Client: Which surface of the target does this nanobody cover?

Consultant: A mostly helical face of an Hpt domain-containing protein from Spirochaetales, where hydrophobic side chains lie beside acidic and basic ones. Every structure and outcome here reflects a computed view of the interface, not a laboratory measurement.

Client: Here is the target: MEKHTLNIENGLEMMGGDSELYCELIEEFLNTGDINIEELTNLAKTNNYEKAASKVHRIKGSSAAIGGERLQEICAQAEAIFRRKTDGDPIILLPEIDKRYKEFVAELKKALEKLK

And the starting binder, numbered sequentially rather than by an antibody scheme: DVQLQESGGGLVQAGGSLRLSCAASGSISDLWLLGWWRQAPGKEREFVARIFVSGHEALADSVKGRFTISIDSAENTLALQMNRLKPEDTAVYYCFAIDGGFYWGQGTQVTVSS

Co-folded model of the target and the binder:
């Protein structure tokens, strides 16, 4: 099944079809949710994996709640590596996280215009 | 998985107050959004209040000025202070939380008699 940058139908369904609540979640994400890739990179380079895992975990959860499937997916992969559940170099994932984050933000802004 | 347990429901006279609490199995500071919904007999569930962990809160128009939502970090609980209760506030109240999934409590009954 294809992963969406923003799955509005799934996000609305999770909110019980309440488009006003869904828009509030989107607005909160946009107001509070900048990813700091430089910070994540520094944490990874200094082996501060636990703190990096916590930061990507929060992004994973908030994106999942509003239908950000592609961002959720890449953040889940990074979190697993930071928590040593999966082998890999998490620094390699950070550019893709940044890309998907920016794509997600653009889709969220479009969705607000349509739903408001 | 986050487990949510409500408490504080009961029977109260119109004009009275109740305080609902919702205990979470994990740290509330790790969640994104918490809130309360209610369902009266024969009706669809209704939004009551929510609070983002960032501190931004909203309440339904029907309860603004009467209800207050808050997070108690020391107790690791979500609270709903309900004042000036009316018979139409009678419902099962459900705690609700969001962190990458949706978590619901089992509900607590609030009955307001006239």
């Amino acid at each position: 099944m294809e992963k969406h940058t923003l799955n509005i139908e799934n996000g609305l369904e999770m909110m019980g079809g309440d488009s006003e609540l869904y828009c509030e979640l989107i607005e909160e994400f946009l107001n509070t949710g900048d990813i700091n890739i430089e910070e994540l990179t520094n944490l990874a380079k200094t082996n501060n994996y636990e703190k990096a895992a916590s930061k990507v975990h929060r992004i994973k959860g908030s994106s999942a709640a509003i239908g950000g499937e592609r961002l959720q997916e890449i953040c889940a992969q990074a979190e697993a590596i930071f928590r040593r559940k999966t082998d890999g170099d998490p620094i390699i994932l950070l550019p893709e996280i940044d890309k998907r984050y920016k794509e997600f933000v653009a889709e969220l802004k479009k969705a607000l215009e349509k739903l408001k | 998985d986050v487990q949510l347990q409500e408490s504080g429901g009961g029977l109260v006279q119109a004009g009275g107050s109740l305080r609902l609490s919702c205990a979470a199995s994990g740290s509330i500071s790790d969640l994104w959004l918490l809130g309360w919904w209610r369902q009266a007999p024969g009706k669809e569930r209704e939004f009551v209040a929510r609070i983002f962990v960032s501190g931004h809160e909203a309440l339904a128009d029907s309860v603004k000025g009467r209800f207050t939502i808050s997070i108690d970090s020391a107790e690791n609980t979500l609270a709903l202070q309900m004042n000036r209760l009316k018979p139409e506030d009678t419902a099962v109240y459900y705690c609700f939380a969001i962190d990458g999934g949706f978590y619901w409590g089992q509900g607590t009954q609030v009955t307001v008699s006239s």

True or false: glutamate in place of Asp99, in the binder's CDR3 loop, weakens binding.

Consultant: False; predicted binding barely shifts. The longer acid keeps the hydrogen bond to target His57 and adds packing there, without evident benefit. The starting design remains the parent, on which mutations are made until a variant improves on it.

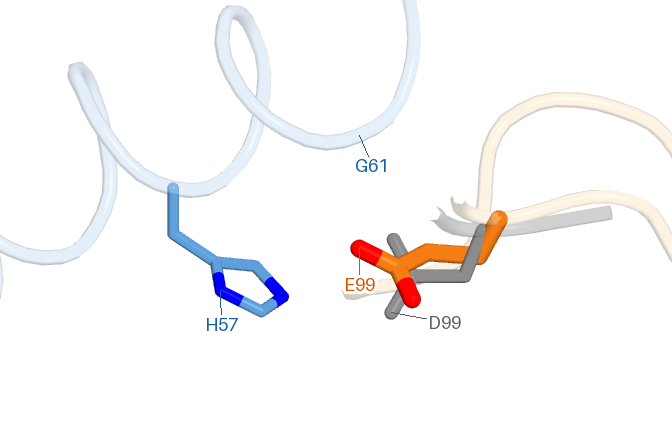
Glutamate (orange) in place of Asp99 (gray), with target His57 and Gly61 (blue). Here and below, any dashes link polar atoms that lie close in one sampled model; some don't hold up in repeat predictions, and the text doesn't count them.

Client: Tighter or looser with asparagine in place of CDR3's Gly100?

Consultant: Looser, as predicted. Glycine grazes target Gly61 and Ala64, perhaps leaving little room for a side chain, and the variant cannot be placed reliably.

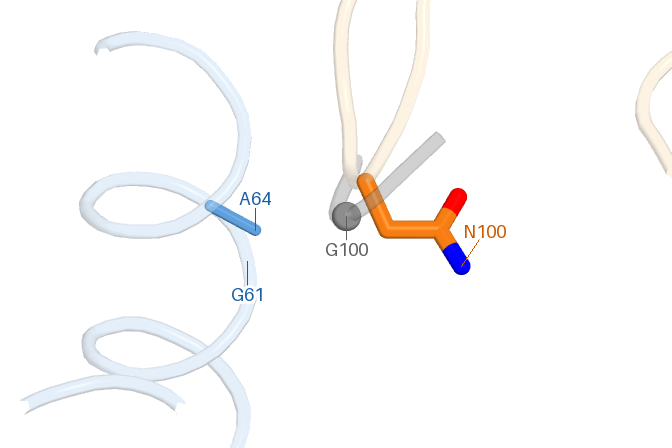
Asparagine in place of Gly100, with target Gly61 and Ala64.

Client: Does the variant with asparagine in place of CDR1's Trp32 hold on more tightly?

Consultant: Seemingly not; its modelled grip loosens. Tryptophan lies against target Leu25, Glu28, Phe29, Ser62, Ala65 and Ile66. A small polar amide probably cannot cover that largely hydrophobic patch, and no dependable arrangement emerges.

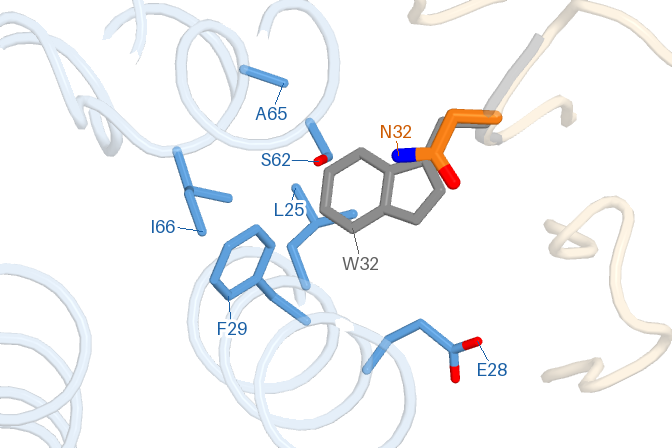
Asparagine in place of Trp32, overlaid on the parent's pose, with target Leu25, Phe29 and Ile66.

Client: What is your best estimate for phenylalanine in place of both Trp32 and Asp99: is binding strengthened, weakened or preserved?

Consultant: Preserved, by this estimate, so the parent stays. Phe32 retains much of the patch but loses target Phe29 and Ile66. Phe99 trades a hydrogen bond for packing on target His57 and Gly61, and binder Gly100 gains a backbone hydrogen bond with Gly61. Gains may offset losses.

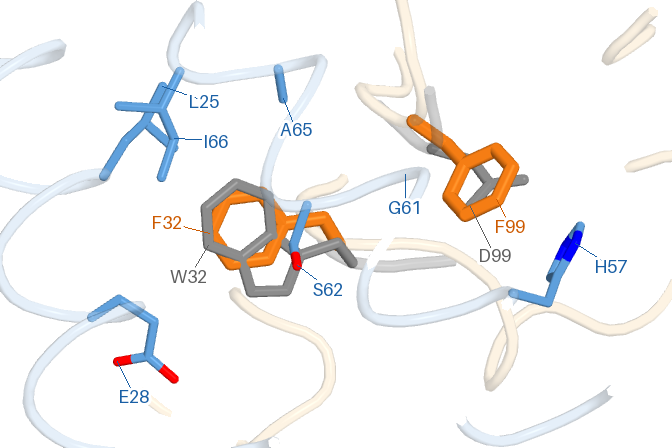
Phenylalanine in place of Trp32 and Asp99, with target Leu25, Glu28, His57 and Gly61.

Client: True or false: phenylalanine in place of Gly100 makes a weaker binder.

Consultant: True, it is predicted to be weaker, with no trustworthy pose. A ring may crowd the target helix that glycine just brushes.

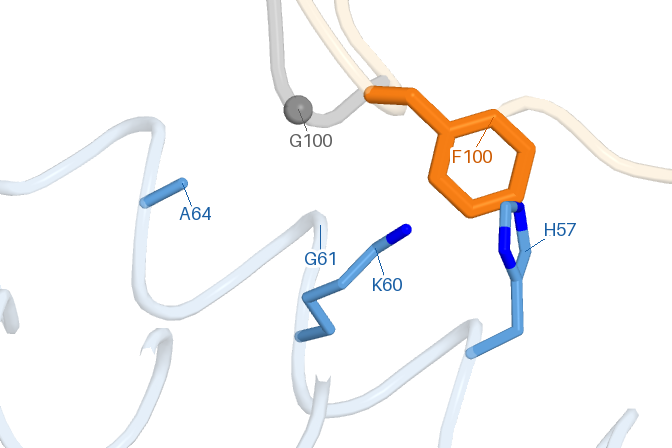
Phenylalanine in place of Gly100, overlaid on the parent's pose, with target Lys60, Gly61 and Ala64.

Client: Tighter or looser with glutamine in place of CDR3's Ile98?

Consultant: Neither, really, in the prediction, and it is not kept. Isoleucine rests against target Met15 and Ala65. Glutamine loses Met15 but touches target Gly61 and hydrogen-bonds to its backbone, apparently an even exchange.

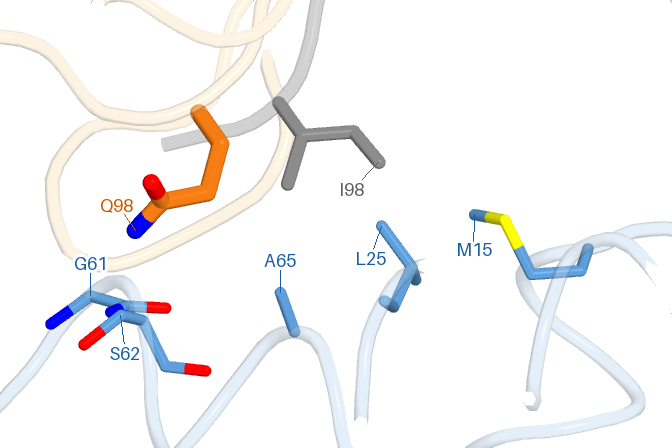
Glutamine in place of Ile98, with target Met15, Gly61 and Ala65.

Client: Does isoleucine in place of Trp32 give a firmer hold?

Consultant: Seemingly not; the computed grip loosens and the placement becomes uncertain. Hydrophobicity alone appears unable to replace tryptophan's broad, flat surface.

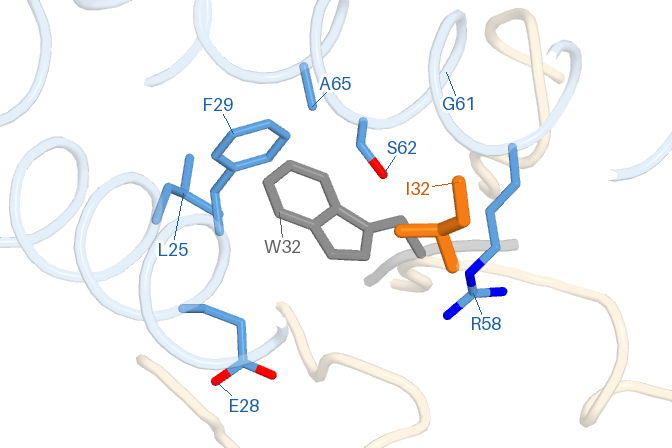
Isoleucine in place of Trp32, with target Leu25, Phe29 and Ala65.

Client: How would you estimate binding with valine in place of Trp32 and tryptophan in place of Gly100?

Consultant: Weakened, by this estimate, with no reliable pose. Lost packing at 32 and crowding at 100 are both plausible, but cannot be separated here.

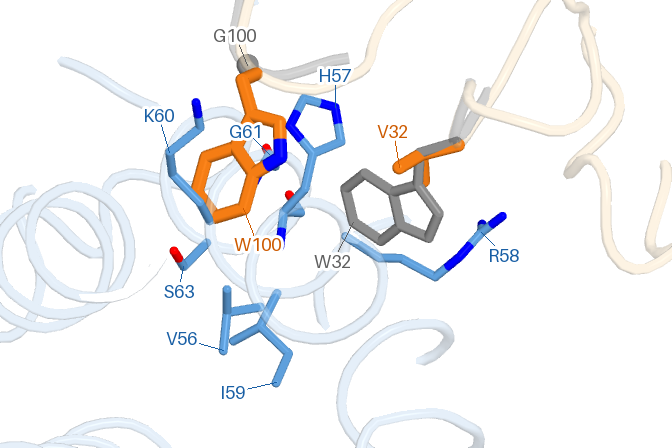
Tryptophan in place of Gly100 and valine in place of Trp32, overlaid on the parent's pose, with target His57, Lys60 and Gly61.

Client: True or false: leucine in place of CDR2's Ser54 weakens binding.

Consultant: True, according to the prediction. Serine hydrogen-bonds to target Glu28. Leucine's side chain cannot, which may explain why the variant finds no convincing fit.

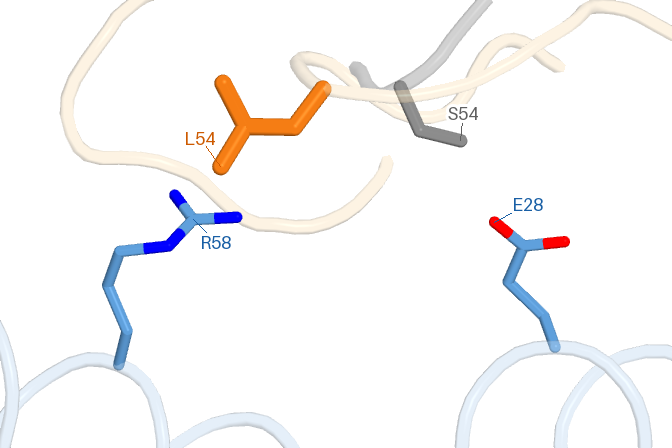
Leucine in place of Ser54, with target Glu28 and Arg58.

Client: Tighter or looser with alanine in place of CDR1's Leu33?

Consultant: Neither, as modelled. A faint contact with target Leu25 disappears, while binder Gly100 gains the backbone bond with target Gly61. The starting design is still the parent.

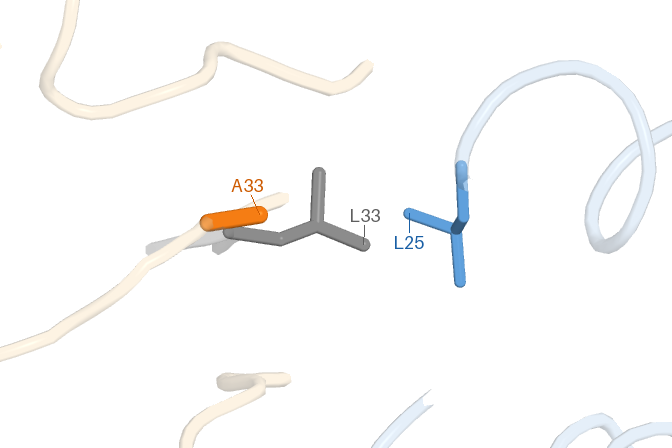
Alanine in place of Leu33, with target Leu25.

Client: Does the variant with tyrosine in place of CDR1's Ser29 hold on more tightly?

Consultant: Seemingly yes; predicted binding improves, and this becomes the parent. Either residue makes a backbone hydrogen bond to target Arg58. Binder Gly100 gains its bond with target Gly61, but that also appears in variants that do no better, so the contacts leave the gain unexplained.

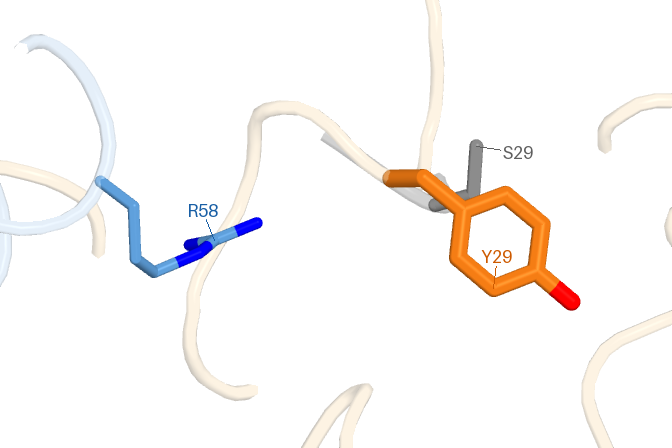
Tyrosine in place of Ser29, with target Arg58.

Client: True or false: arginine in place of both Tyr29 and Gly100 makes a weaker binder.

Consultant: True, far weaker in the prediction. The parent's backbone bonds to target Arg58 and Gly61 give way to an uncertain pose. Crowding at 100 would fit earlier variants, though either mutation could contribute.

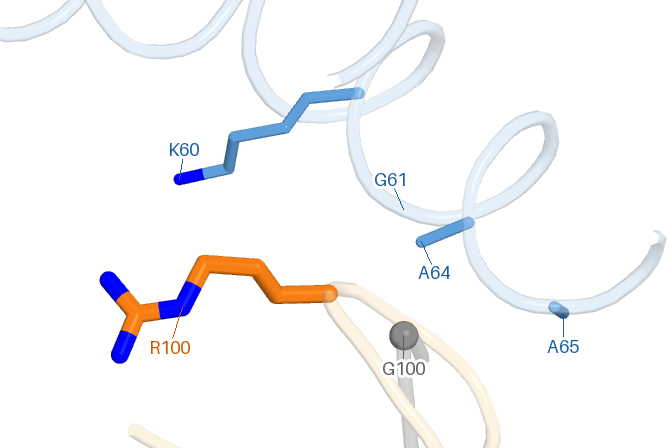
Arginine in place of Gly100, with target Lys60, Gly61, Ala64 and Ala65.

Client: Tighter or looser with isoleucine in place of Leu33 and alanine in place of Asp99?

Consultant: Much looser, as computed, with no dependable placement. Alanine lacks the acid that bonds to target His57, and isoleucine branches differently beside target Leu21 and Leu25. Neither can be blamed alone.

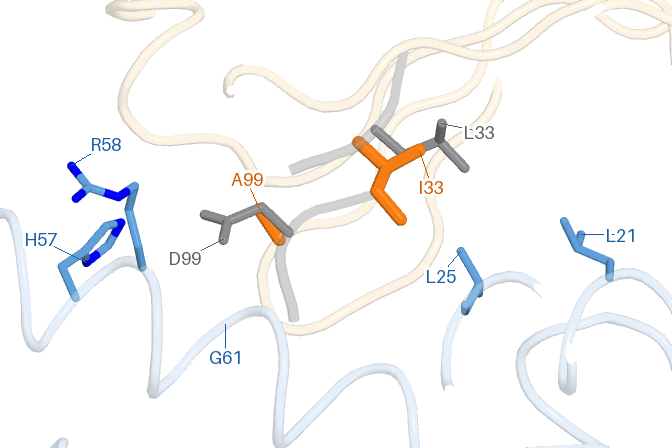
Alanine in place of Asp99 and isoleucine in place of Leu33, with target Leu21, Leu25 and His57.

Client: Does tyrosine in place of CDR2's Phe52 tighten the hold?

Consultant: Seemingly not; the predicted grip loosens sharply, leaving the pose unresolved. Phenylalanine sits against target Leu25 and Glu28, where an added hydroxyl may lack room or be costly to bury.

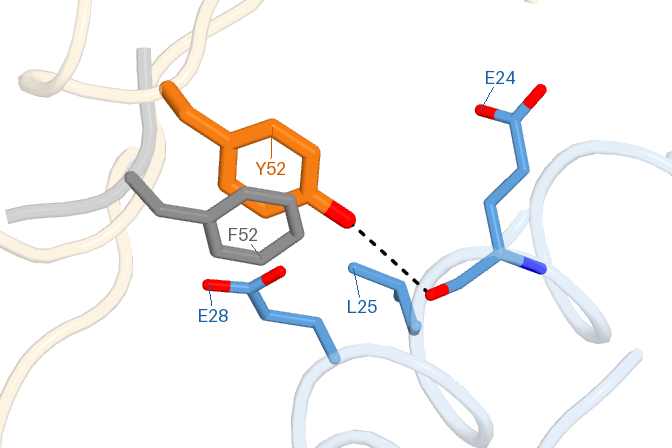
Tyrosine in place of Phe52, with target Glu24, Leu25 and Glu28.

Client: By your best estimate, does phenylalanine in place of Asp99, on its own, strengthen, weaken or preserve binding?

Consultant: Strengthens, by this estimate, and it joins Tyr29 in the parent. Hydrogen bonds from binder Asp99 and Asp30 to target His57 go, but the ring lies across target His57, Arg58 and Gly61, while binder Leu33 and Ile98 settle against target Leu25. Broader packing seems to outweigh the lost bonds.

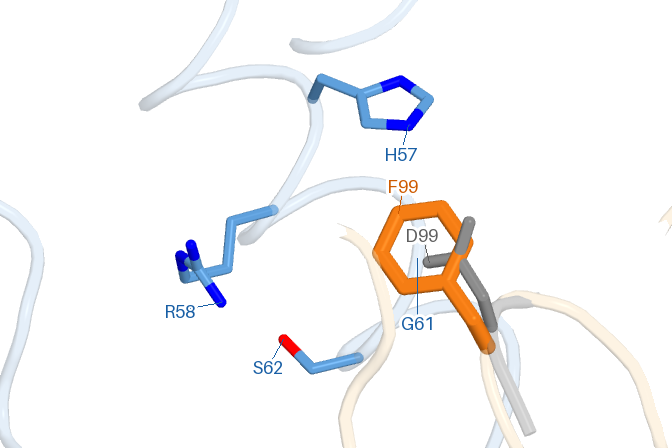
Phenylalanine in place of Asp99, with target His57, Arg58 and Gly61.

Client: True or false: threonine in place of Phe99 weakens binding.

Consultant: True, modelled binding becomes far weaker. Threonine only skims target Gly61, Ser62 and Ala65, probably too short to replace the ring, even though binder Asp30 now leans on target His57.

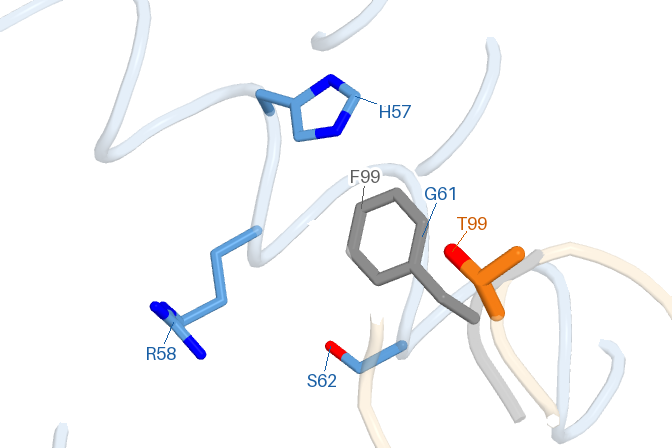
Threonine in place of Phe99, with target His57, Arg58, Gly61 and Ser62.

Client: Tighter or looser with arginine in place of CDR3's Phe102?

Consultant: Tighter, the prediction says, and it is carried forward. Arginine keeps the packing on target Met15, reaches Met14 and hydrogen-bonds to its backbone. Its long stem and polar tip plausibly suit both jobs. Binder Gly100 also gains a backbone bond with target Ala65.

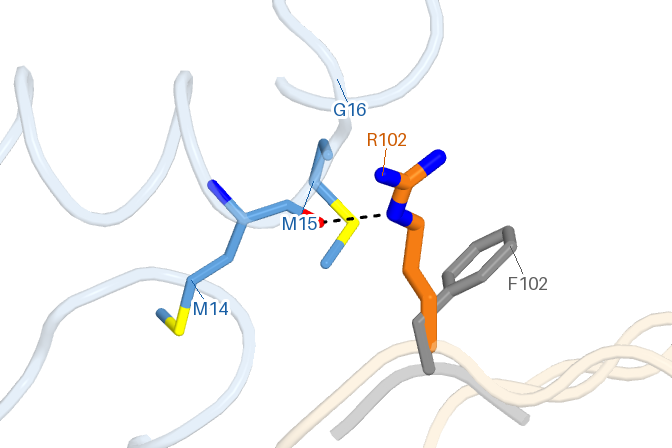
Arginine in place of Phe102, with target Met14, Met15 and Gly16.

Client: Does the variant with arginine in place of both CDR2's Ala58 and CDR3's Gly101 hold on more tightly?

Consultant: Seemingly yes; computed binding improves, and both are kept. Neither original residue touches the target steadily. The binder's new Arg58 forms salt bridges with target Glu20 and Glu24, while Arg101 finds no lasting partner. Binder Arg50 gains packing on target Leu21, though Gly100 loses its bond to target Ala65 and Arg102 its packing on target Met14. Charge pairing is a plausible reason, but neither mutation is tried alone.

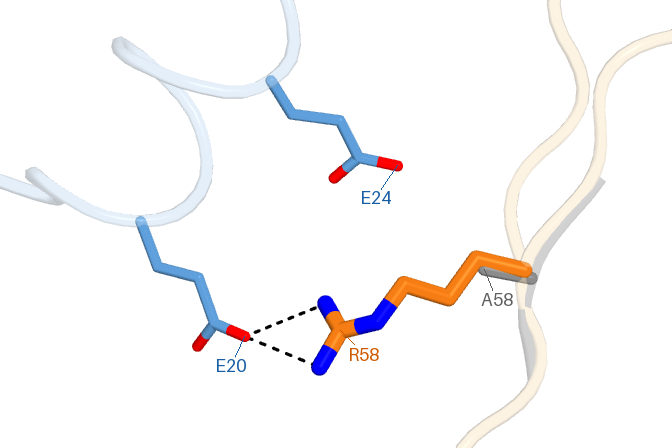
Arginine in place of Ala58, with target Glu20 and Glu24.

Client: Which design is best overall?

Consultant: That variant, carrying Tyr29, Arg58, Phe99, Arg101 and Arg102. It is predicted to bind far better than the start, with a confidently modelled interface: DVQLQESGGGLVQAGGSLRLSCAASGSIYDLWLLGWWRQAPGKEREFVARIFVSGHERLADSVKGRFTISIDSAENTLALQMNRLKPEDTAVYYCFAIFGRRYWGQGTQVTVSS

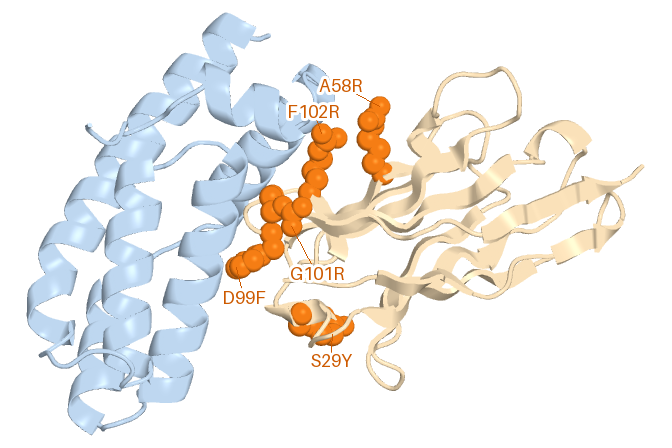
The final complex, with the target pale blue, the binder pale orange and the changed side chains as orange spheres.

Client: What does this target want from a binder?

Consultant: The predictions favor aromatic packing: binder Trp32 on the patch around target Leu25 and Phe29, Phe52 beside it, and Phe99 over target His57, Arg58 and Gly61. Around these they favor polar partners: binder Ser54 and His56 for target Glu28, Arg50 for target Glu24, and Arg102 for the backbone of target Met14. Binder Arg58, facing target Glu20 and Glu24, is supported only together with Arg101, and Tyr29 helps for unclear reasons.

Binder positions 33 and 98 tolerate alanine and glutamine, respectively. The predictions argue against small nonaromatic residues at 32, tyrosine at 52, leucine at 54, threonine at 99, and replacing Gly100, whose lack of a side chain appears to let the loop approach the target helix.